# Shaping a minibinder against an archaeal HicB-like protein

How can a small protein grip a surface where glutamates lie among exposed aromatic rings? Acidic groups need water or polar partners, rings offer nonpolar contact, and a binder has to accommodate both in a small space. That was the problem posed by the HicB-like antitoxin of toxin-antitoxin system domain-containing protein from Nitrososphaera viennensis.

The target sequence, possibly a single domain, was: MALYNFTIKIEYEDGWYSVQCAELPGAVSQGKTLDEAMANIKEAIEGYIEAFPQEFQKVRSKVQVKNKVLEQKTVIEISSA

The 74-residue starting binder was: NEVEVNEEGLRRFLARRAKFMARLVLSGHEKGVKKLKSRLRSAFRSEGLSEEEVEEIMKEFERLLEEELKKALQ

Modelled complex:
């Protein structure tokens, strides 16, 4: 079993989160909450890989988690230094 | 050489996206619907599909979306 760490571009506008996978641009989705949008983009990525398996193979080594260490970036708002 | 598409996988992908899109339509999120369709078109073009192939896929997607909306209104 292999783990893959995809980059998700997130926009918030008009009360909705719009999400897109940077490595697989056809994997796009939306959600009313960030949690929903992230769940929905996971489903979209899985479906996109089924539709375009060679596009996934092109990025596979770049996104594959290789040493059981998953690195994640997060955004934190800090009001003051 | 050319973009290789898993036909069954594409059909399932489009069906899932259509079901999801129908929920957006029924919730009144018209801007989100337009945005998703535009992004799907752009993505298919970037995969190297011809304009004819993109239109064929989007036509099938619209058909599936219409079917999902009819189900919801029954």
């Amino acid at each position: 079993m292999a783990l893959y760490n995809f980059t998700i571009k997130i926009e918030y506008e008009d009360g909705w989160y719009s999400v897109q996978c940077a490595e697989l641009p056809g994997a796009v989705s939306q959600g009313k909450t960030l949690d929903e949008a992230m769940a929905n983009i996971k489903e979209a990525i899985e479906g996109y890989i089924e539709a375009f398996p060679q596009e996934f193979q092109k990025v596979r080594s770049k996104v594959q988690v290789k040493n059981k260490v998953l690195e994640q970036k997060t955004v934190i708002e800090i009001s003051s230094a | 050489n050319e973009v290789e598409v898993n036909e069954e996988g594409l059909r399932r992908f489009l069906a899932r996206r259509a079901k999801f899109m129908a929920r957006l339509v029924l919730s009144g999120h018209e801007k989100g619907v337009k945005k998703l369709k535009s992004r799907l078109r752009s993505a298919f073009r970037s995969e190297g599909l011809s304009e004819e192939e993109v239109e064929e896929i989007m036509k099938e997607f619209e058909r599936l979306l219409e079917e999902e909306l009819k189900k919801a209104l029954q």

All structures and outcomes here were computational predictions rather than measured results. A script chose the mutations, all in the binder, and each mutant was built from and compared with the best design so far.

## G9L+L36R+E47R

In the binder's first helix, G9 grazed target G47, E50 and A51. In the second, L36 lay against target V28, S29 and Q30, while E47 hydrogen-bonded to target Y48 and sat near the like charge of E55.

The calculation disfavored this mutant. L9 reached target E50 and A51, and R47 paired with E55, but R36 traded its packing for a hydrogen bond to S18. Losing that nonpolar contact may have outweighed the gains.

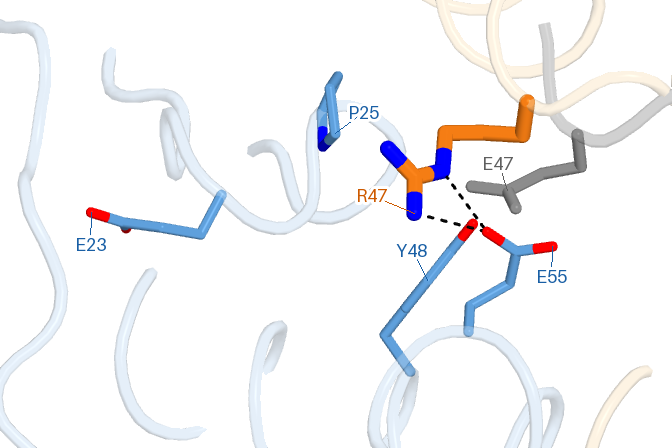
Binder E47R near target P25, Y48 and E55, with the old side chain gray, the new one orange and target residues blue. Throughout, dashed lines are the polar contacts of just the one model drawn; some don't hold up in repeat predictions, and the text doesn't count them.

## R17A+K31R+L49E

Binder R17, in the first helix, hydrogen-bonded to target S29. K31, in the second, formed a salt bridge with target D14, and the loop residue L49 touched target F52.

These mutations were predicted to destabilize the complex severely, and no reliable binding arrangement emerged. Removing arginine's reach or putting a charge beside an aromatic ring could each have contributed.

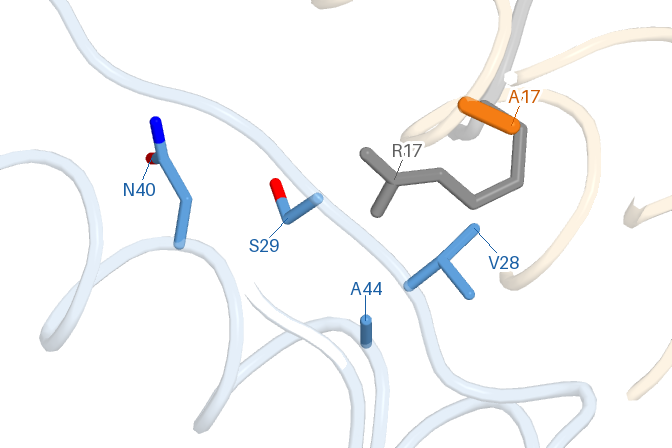
Binder R17A near target V28, S29, N40 and A44.

## E4L+F13I+R16F

Binder E4, in the opening loop, hydrogen-bonded to target Q54. Along the first helix, F13 rested on target G47 and Y48, and R16 paired with target E50.

The mutant was strongly disfavored by the calculation, which could not place it confidently. Isoleucine may have lacked the broad face needed to cover a target glycine, though two polar partners were also removed.

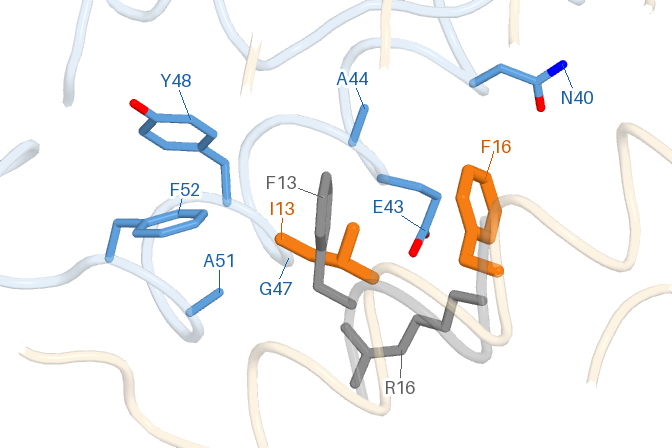
Binder F13I and R16F near target E43, A44, G47 and Y48.

## E4Q+R17F+A43R

Binder E4 and R17 hydrogen-bonded to target Q54 and S29, respectively, and A43, in the second helix, touched target P25.

A large destabilization was predicted, with no dependable model of the complex. Another replacement of R17 raised suspicion about that position, but the much bulkier R43 was also a candidate.

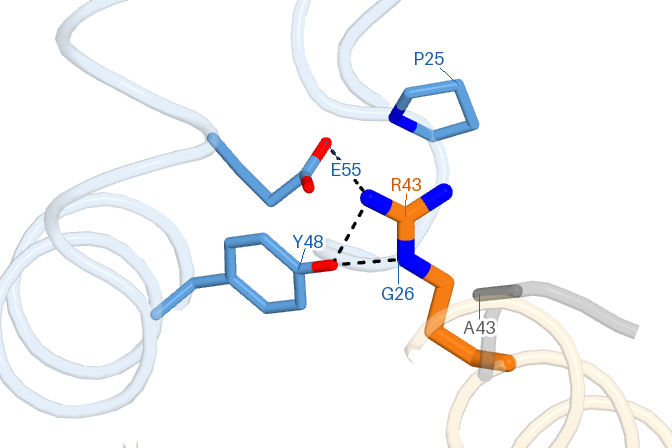
Binder A43R near target P25, G26 and Y48.

## E4P+S27D+H29N

Binder E4 contacted target Q54. S27, late in the first helix, skimmed target W16, and the loop residue H29 hydrogen-bonded to target W16 and Q30.

The calculation was essentially indifferent, so the starting design stayed. P4 still touched target Q54, D27 reached W16 and K32, and N29 kept the bond to Q30. The hydrogen bond from binder E4 thus appeared dispensable.

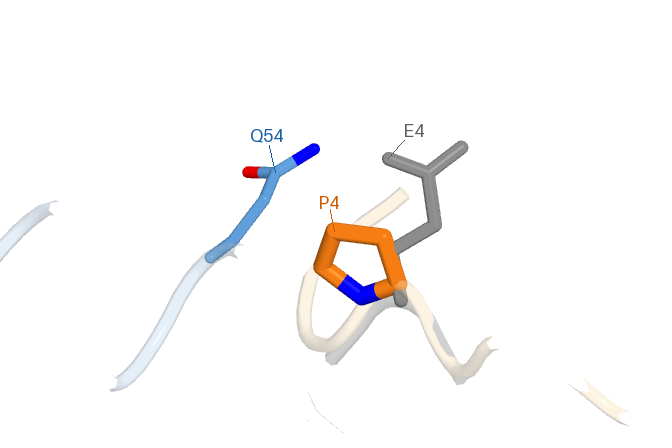
Binder E4P beside target Q54.

## L10W+R16L+H29W

Binder L10, in the first helix, nestled against target A51 and F52. R16 paired with target E50, and H29 bonded to target W16 and Q30.

The calculation heavily disfavored this combination and found no convincing placement. Two tryptophans might have crowded the interface, and leucine could not supply the salt bridge.

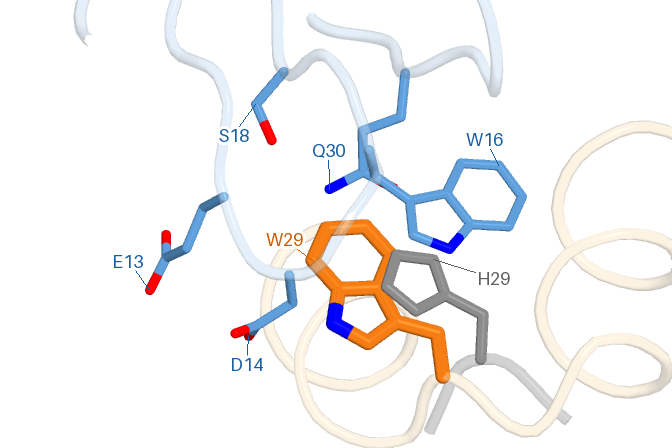
Binder H29W near target D14, W16 and Q30.

## E4V+F20G+K34A

Binder E4 bonded to target Q54, and F20, in the first helix, leaned on target Q30. K34, in the second helix, had no lasting target contact.

This mutant was predicted to stabilize the complex greatly and became the best design so far. V4 retained contact with target Q54, G20 hydrogen-bonded through its backbone to target Q30, and binder F13 gained contact with target A44. Removing the ring at position 20 may have let the helix settle closer, although no mutant isolated that change.

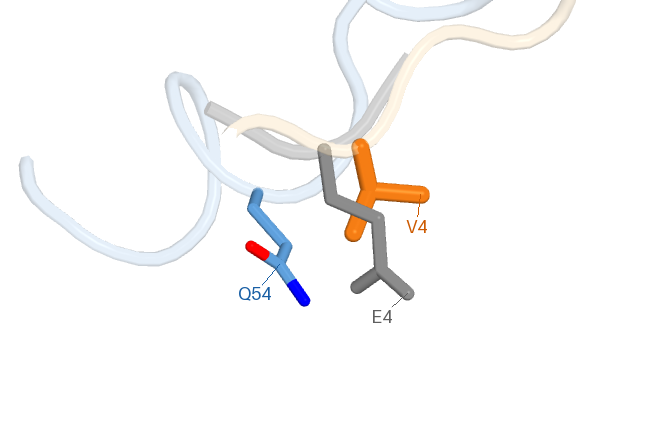
Binder E4V beside target Q54.

## V4G+N6D+L49T

In the binder's loops, V4 touched target Q54, N6 hydrogen-bonded to the backbones of target E50 and A51, and L49 only brushed target F52.

The result was a sharp predicted destabilization. D6 kept the backbone bond to target A51, but G4 made only glancing contacts, T49 made no persistent ones, and binder V3 lost target F52. The packing around that ring had probably loosened.

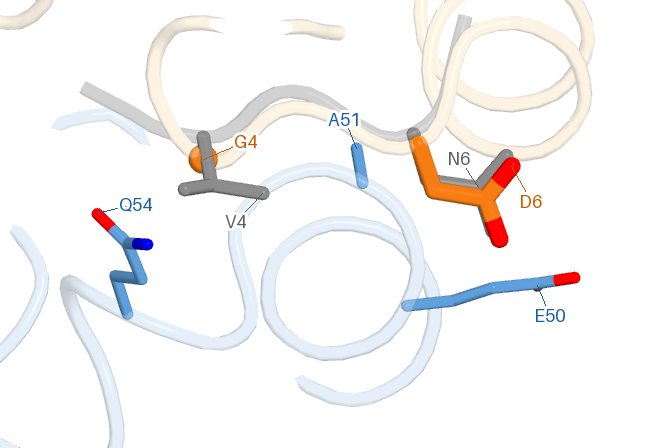
Binder N6D and V4G near target E50, A51 and Q54.

## G9H+S27D+K35R

Binder G9 hardly reached target G47, E50 and A51, and S27 now lay against target W16. K35, in the second helix, formed salt bridges with target E11 and E13.

The calculation favored the mutant, and all three mutations were carried forward. H9 packed against target E50 and A51, D27 paired with K32, and R35 retained the bridge to E13. Filling space and matching a target lysine were plausible benefits, though S27D had earlier appeared in a mutant with no net gain.

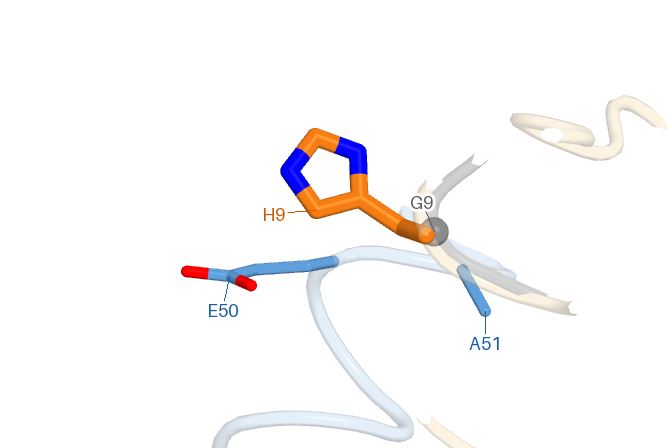
Binder G9H beside target E50 and A51.

## V5F+R17V+F44Y

Binder V5, in the opening loop, and F44, in the second helix, both touched target F52. R17 now bonded to the backbone of target V28, lay against V28 and A44, and paired with E43.

Predicted stability fell steeply. F5 and Y44 still contacted target F52, whereas V17 scarcely reached V28 and Q30. Losing the arginine's network was the likeliest cause.

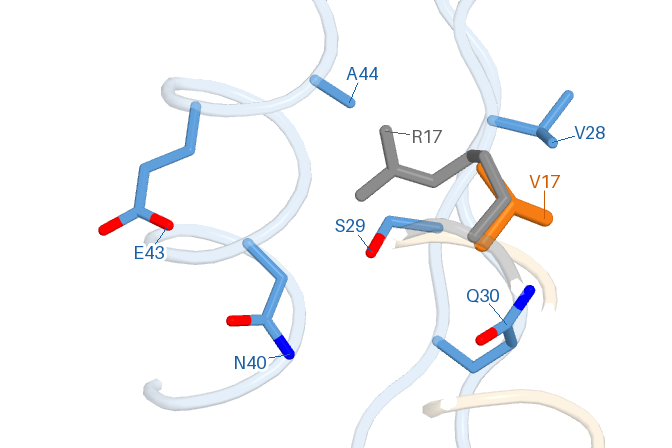
Binder R17V near target V28, Q30, E43 and A44.

## H9A+E47I+L69I

Binder H9 rested on target E50 and A51. E47 bonded to target Y48 and touched F52, but remained close to the negative E55. L69, in the third helix, had no stable target contact.

These mutations were predicted to stabilize the complex and entered the best design so far. A9 preserved the histidine's packing partners, and I47 lay against target F52 and E55. Relief of charge repulsion offered a reasonable explanation, though the three mutations were not separated.

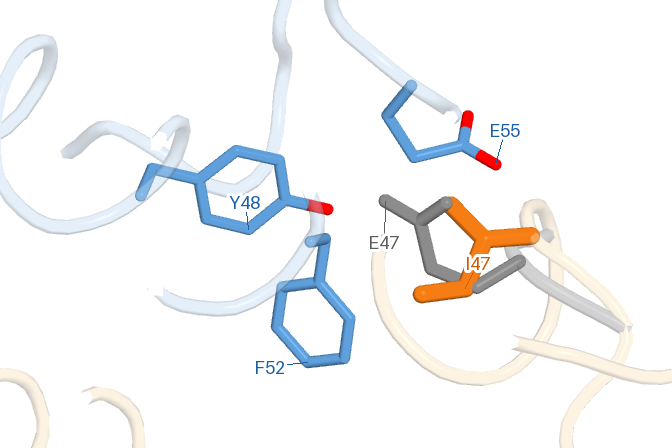
Binder E47I near target Y48, F52 and E55.

## D27T+L40S+A43R

Binder D27 hydrogen-bonded to target W16 and paired with K32. In the second helix, L40 covered target V28 and A43 touched target P25.

This mutant was disfavored by the calculation. R43 added a hydrogen bond to target Q20, but T27 and S40 both disengaged, and binder L36 lost target V28. The new bond apparently could not repay the lost packing and charge pairing.

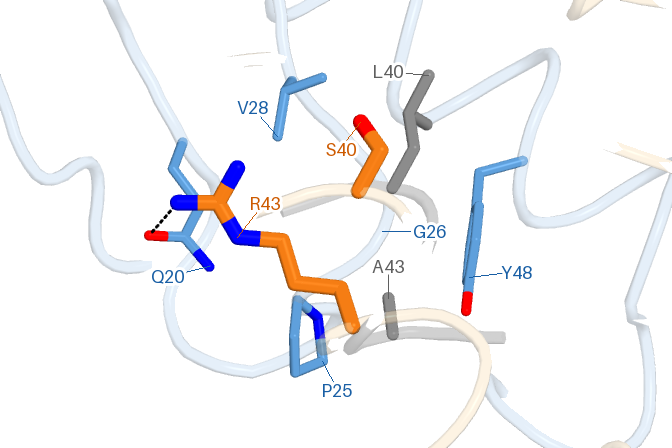
Binder A43R and L40S near target Q20, P25 and V28.

## V5I+H29N+R39I

Binder V5 touched target F52, and H29 lay against target D14 and W16. R39, in the second helix, paired with target E11 and contacted Q20.

Predicted stability hardly moved, and the mutations were not kept. I5 held target F52, while N29 and I39 made only faint contacts. Binder R35 switched from target E13 to E11, perhaps compensating.

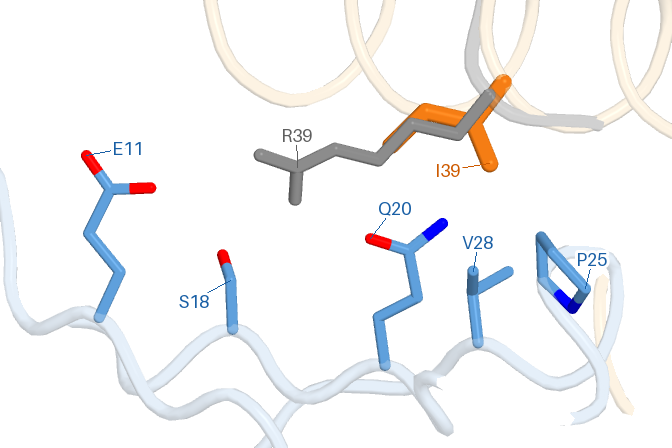
Binder R39I near target E11, Q20, P25 and V28.

## R17N+R23L+L49Q

Binder R17 linked target V28, E43 and A44. Further along that helix, R23 lay on target W16 and paired with E36, while L49 grazed target F52.

The calculation strongly disfavored the mutant. N17 and L23 barely reached the target, and Q49 remained marginal. Shortening both arginines probably cost packing as well as salt bridges.

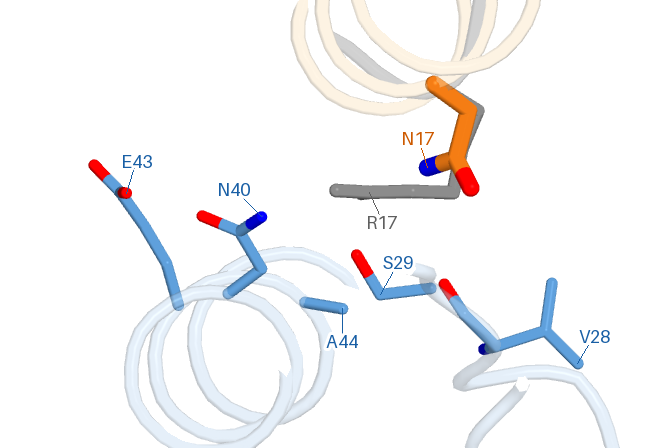
Binder R17N near target V28, E43 and A44.

## V4T+F13P+R23K

Binder V4 contacted target Q54, F13 covered target A44, G47 and Y48, and R23 engaged target W16 and E36.

A major destabilization was predicted, leaving no trustworthy arrangement to inspect. Proline was the obvious suspect, since it removed the aromatic ring and lacks the backbone NH that a helix needs.

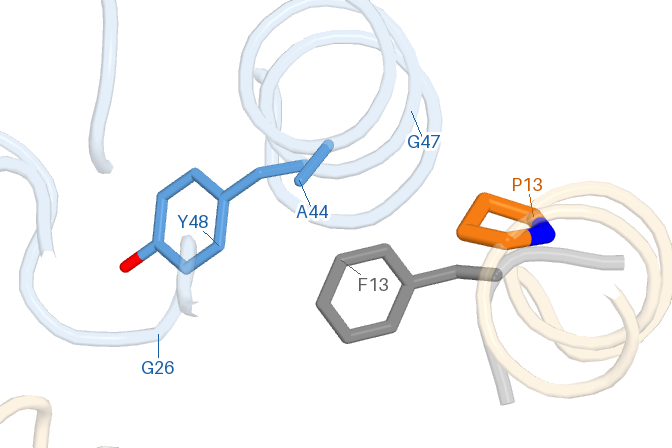
Binder F13P near target A44, G47 and Y48.

## L10I+R23S+L24F

In the binder's first helix, L10 touched target A51 and F52, R23 engaged target W16 and E36, and L24 lay against target W16 and Q30.

The combination was predicted to destabilize the complex. I10 and F24 kept their partners, but S23 lost the salt bridge and nearly all contact with target W16. That loss may have mattered, as may the vanished backbone bond between binder N6 and target A51.

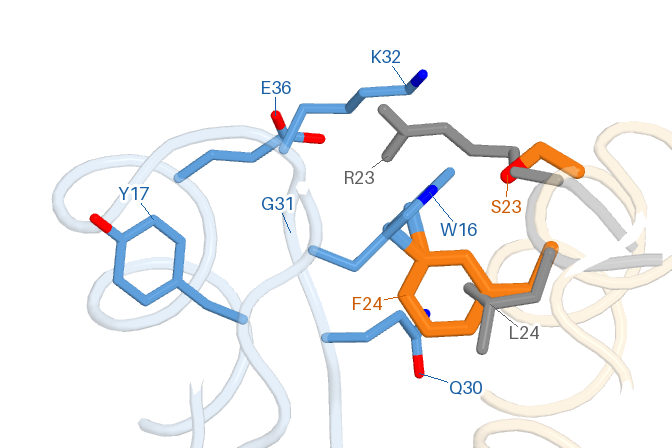
Binder L24F and R23S near target W16, Q30 and E36.

## N6D+R12T+L24E

Binder N6 made a backbone bond to target A51. In the first helix, R12 paired with target E50, and L24 touched target W16 and Q30.

The calculation showed no clear preference, so the best design so far stood. D6 kept the backbone bond, T12 disengaged, and E24 added a hydrogen bond to target Q30. This tolerance of N6D suggested that V4G or L49T had driven the earlier loss.

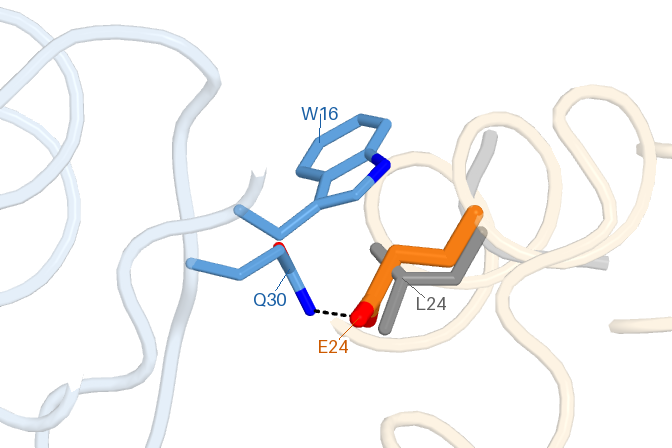
Binder L24E beside target W16 and Q30.

## V5I+R39I+E66A

Binder V5 touched target F52, R39 engaged target E11 and Q20, and E66, in the third helix, had no regular target contact.

The complex was predicted to be about as stable as before, and nothing was carried forward. I5 retained target F52, while I39 only skimmed Q20, P25 and V28. The salt bridge from binder R39 again seemed expendable.

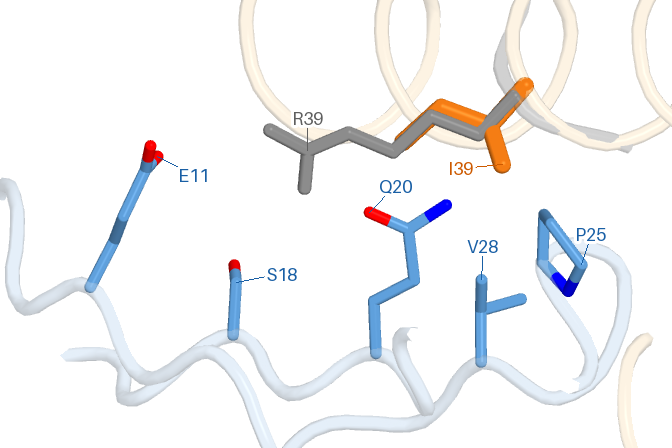
Binder R39I near target E11, Q20, P25 and V28.

## R17E+D27N+F44W

Binder R17 engaged target V28, E43 and A44, D27 held target W16 and K32, and F44 lay against target F52.

The calculation disfavored this mutant. W44 kept its partner, N27 retained only packing on target W16, and E17 made little contact. Lost polar interactions probably contributed, but the contacts did not explain why this charge reversal fared less badly than the mutants with neutral residues at position 17.

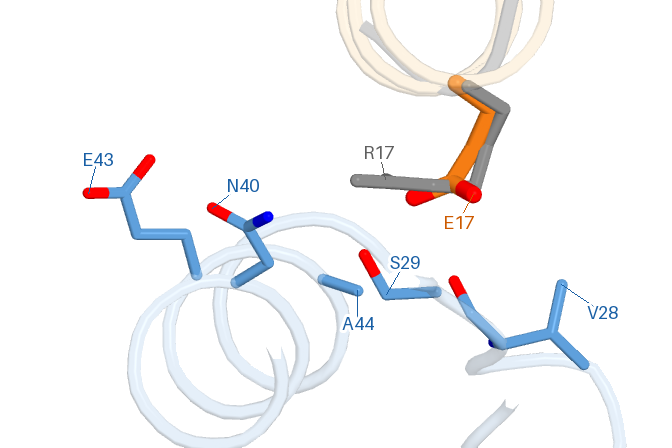
Binder R17E near target V28, E43 and A44.

## What the predictions favored

The best design overall carried E4V+G9A+F20G+S27D+K34A+K35R+E47I+L69I. It was strongly favored over the start by the calculation, with a confidently modelled interface.

Its sequence was: NEVVVNEEALRRFLARRAKGMARLVLDGHEKGVARLKSRLRSAFRSIGLSEEEVEEIMKEFERLLEEEIKKALQ

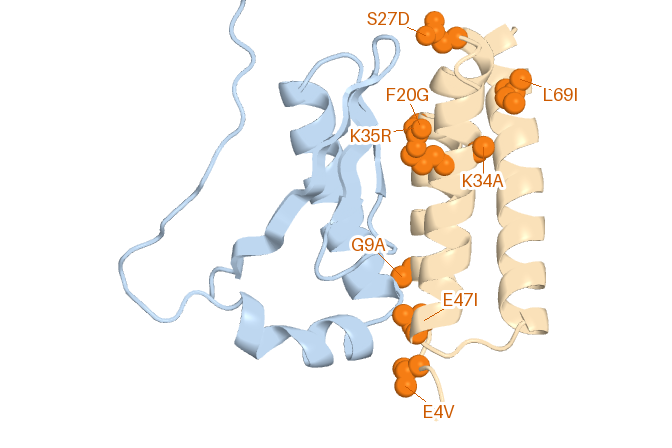
The final complex, with the target pale blue, the binder pale orange and side chains that differ from the start shown as orange spheres.

Because mutations came in groups, the lessons about single positions remained inferences. The predictions favored a first helix with an aromatic F13 over target A44, G47 and Y48, and long, positive side chains at R17 and R23, reaching target E43 and E36 while packing on V28 and W16. Every mutant replacing one of those three was disfavored. The best design also had a small residue at binder position 9, glycine at 20 beside target Q30, and an acidic D27 facing target K32.

Around target F52, the calculation favored nonpolar binder residues, including V5, L10, F44 and I47, with L36 and L40 covering target V28. Binder positions 6, 12, 24, 29 and 39 accepted some change, and not every salt bridge appeared necessary.

The predictions argued against proline within the first helix, polar replacements for binder L36, L40 or L49, and probably a negative charge beside target E55. Above all, they favored keeping the aromatic ring at binder position 13 and the arginines at 17 and 23.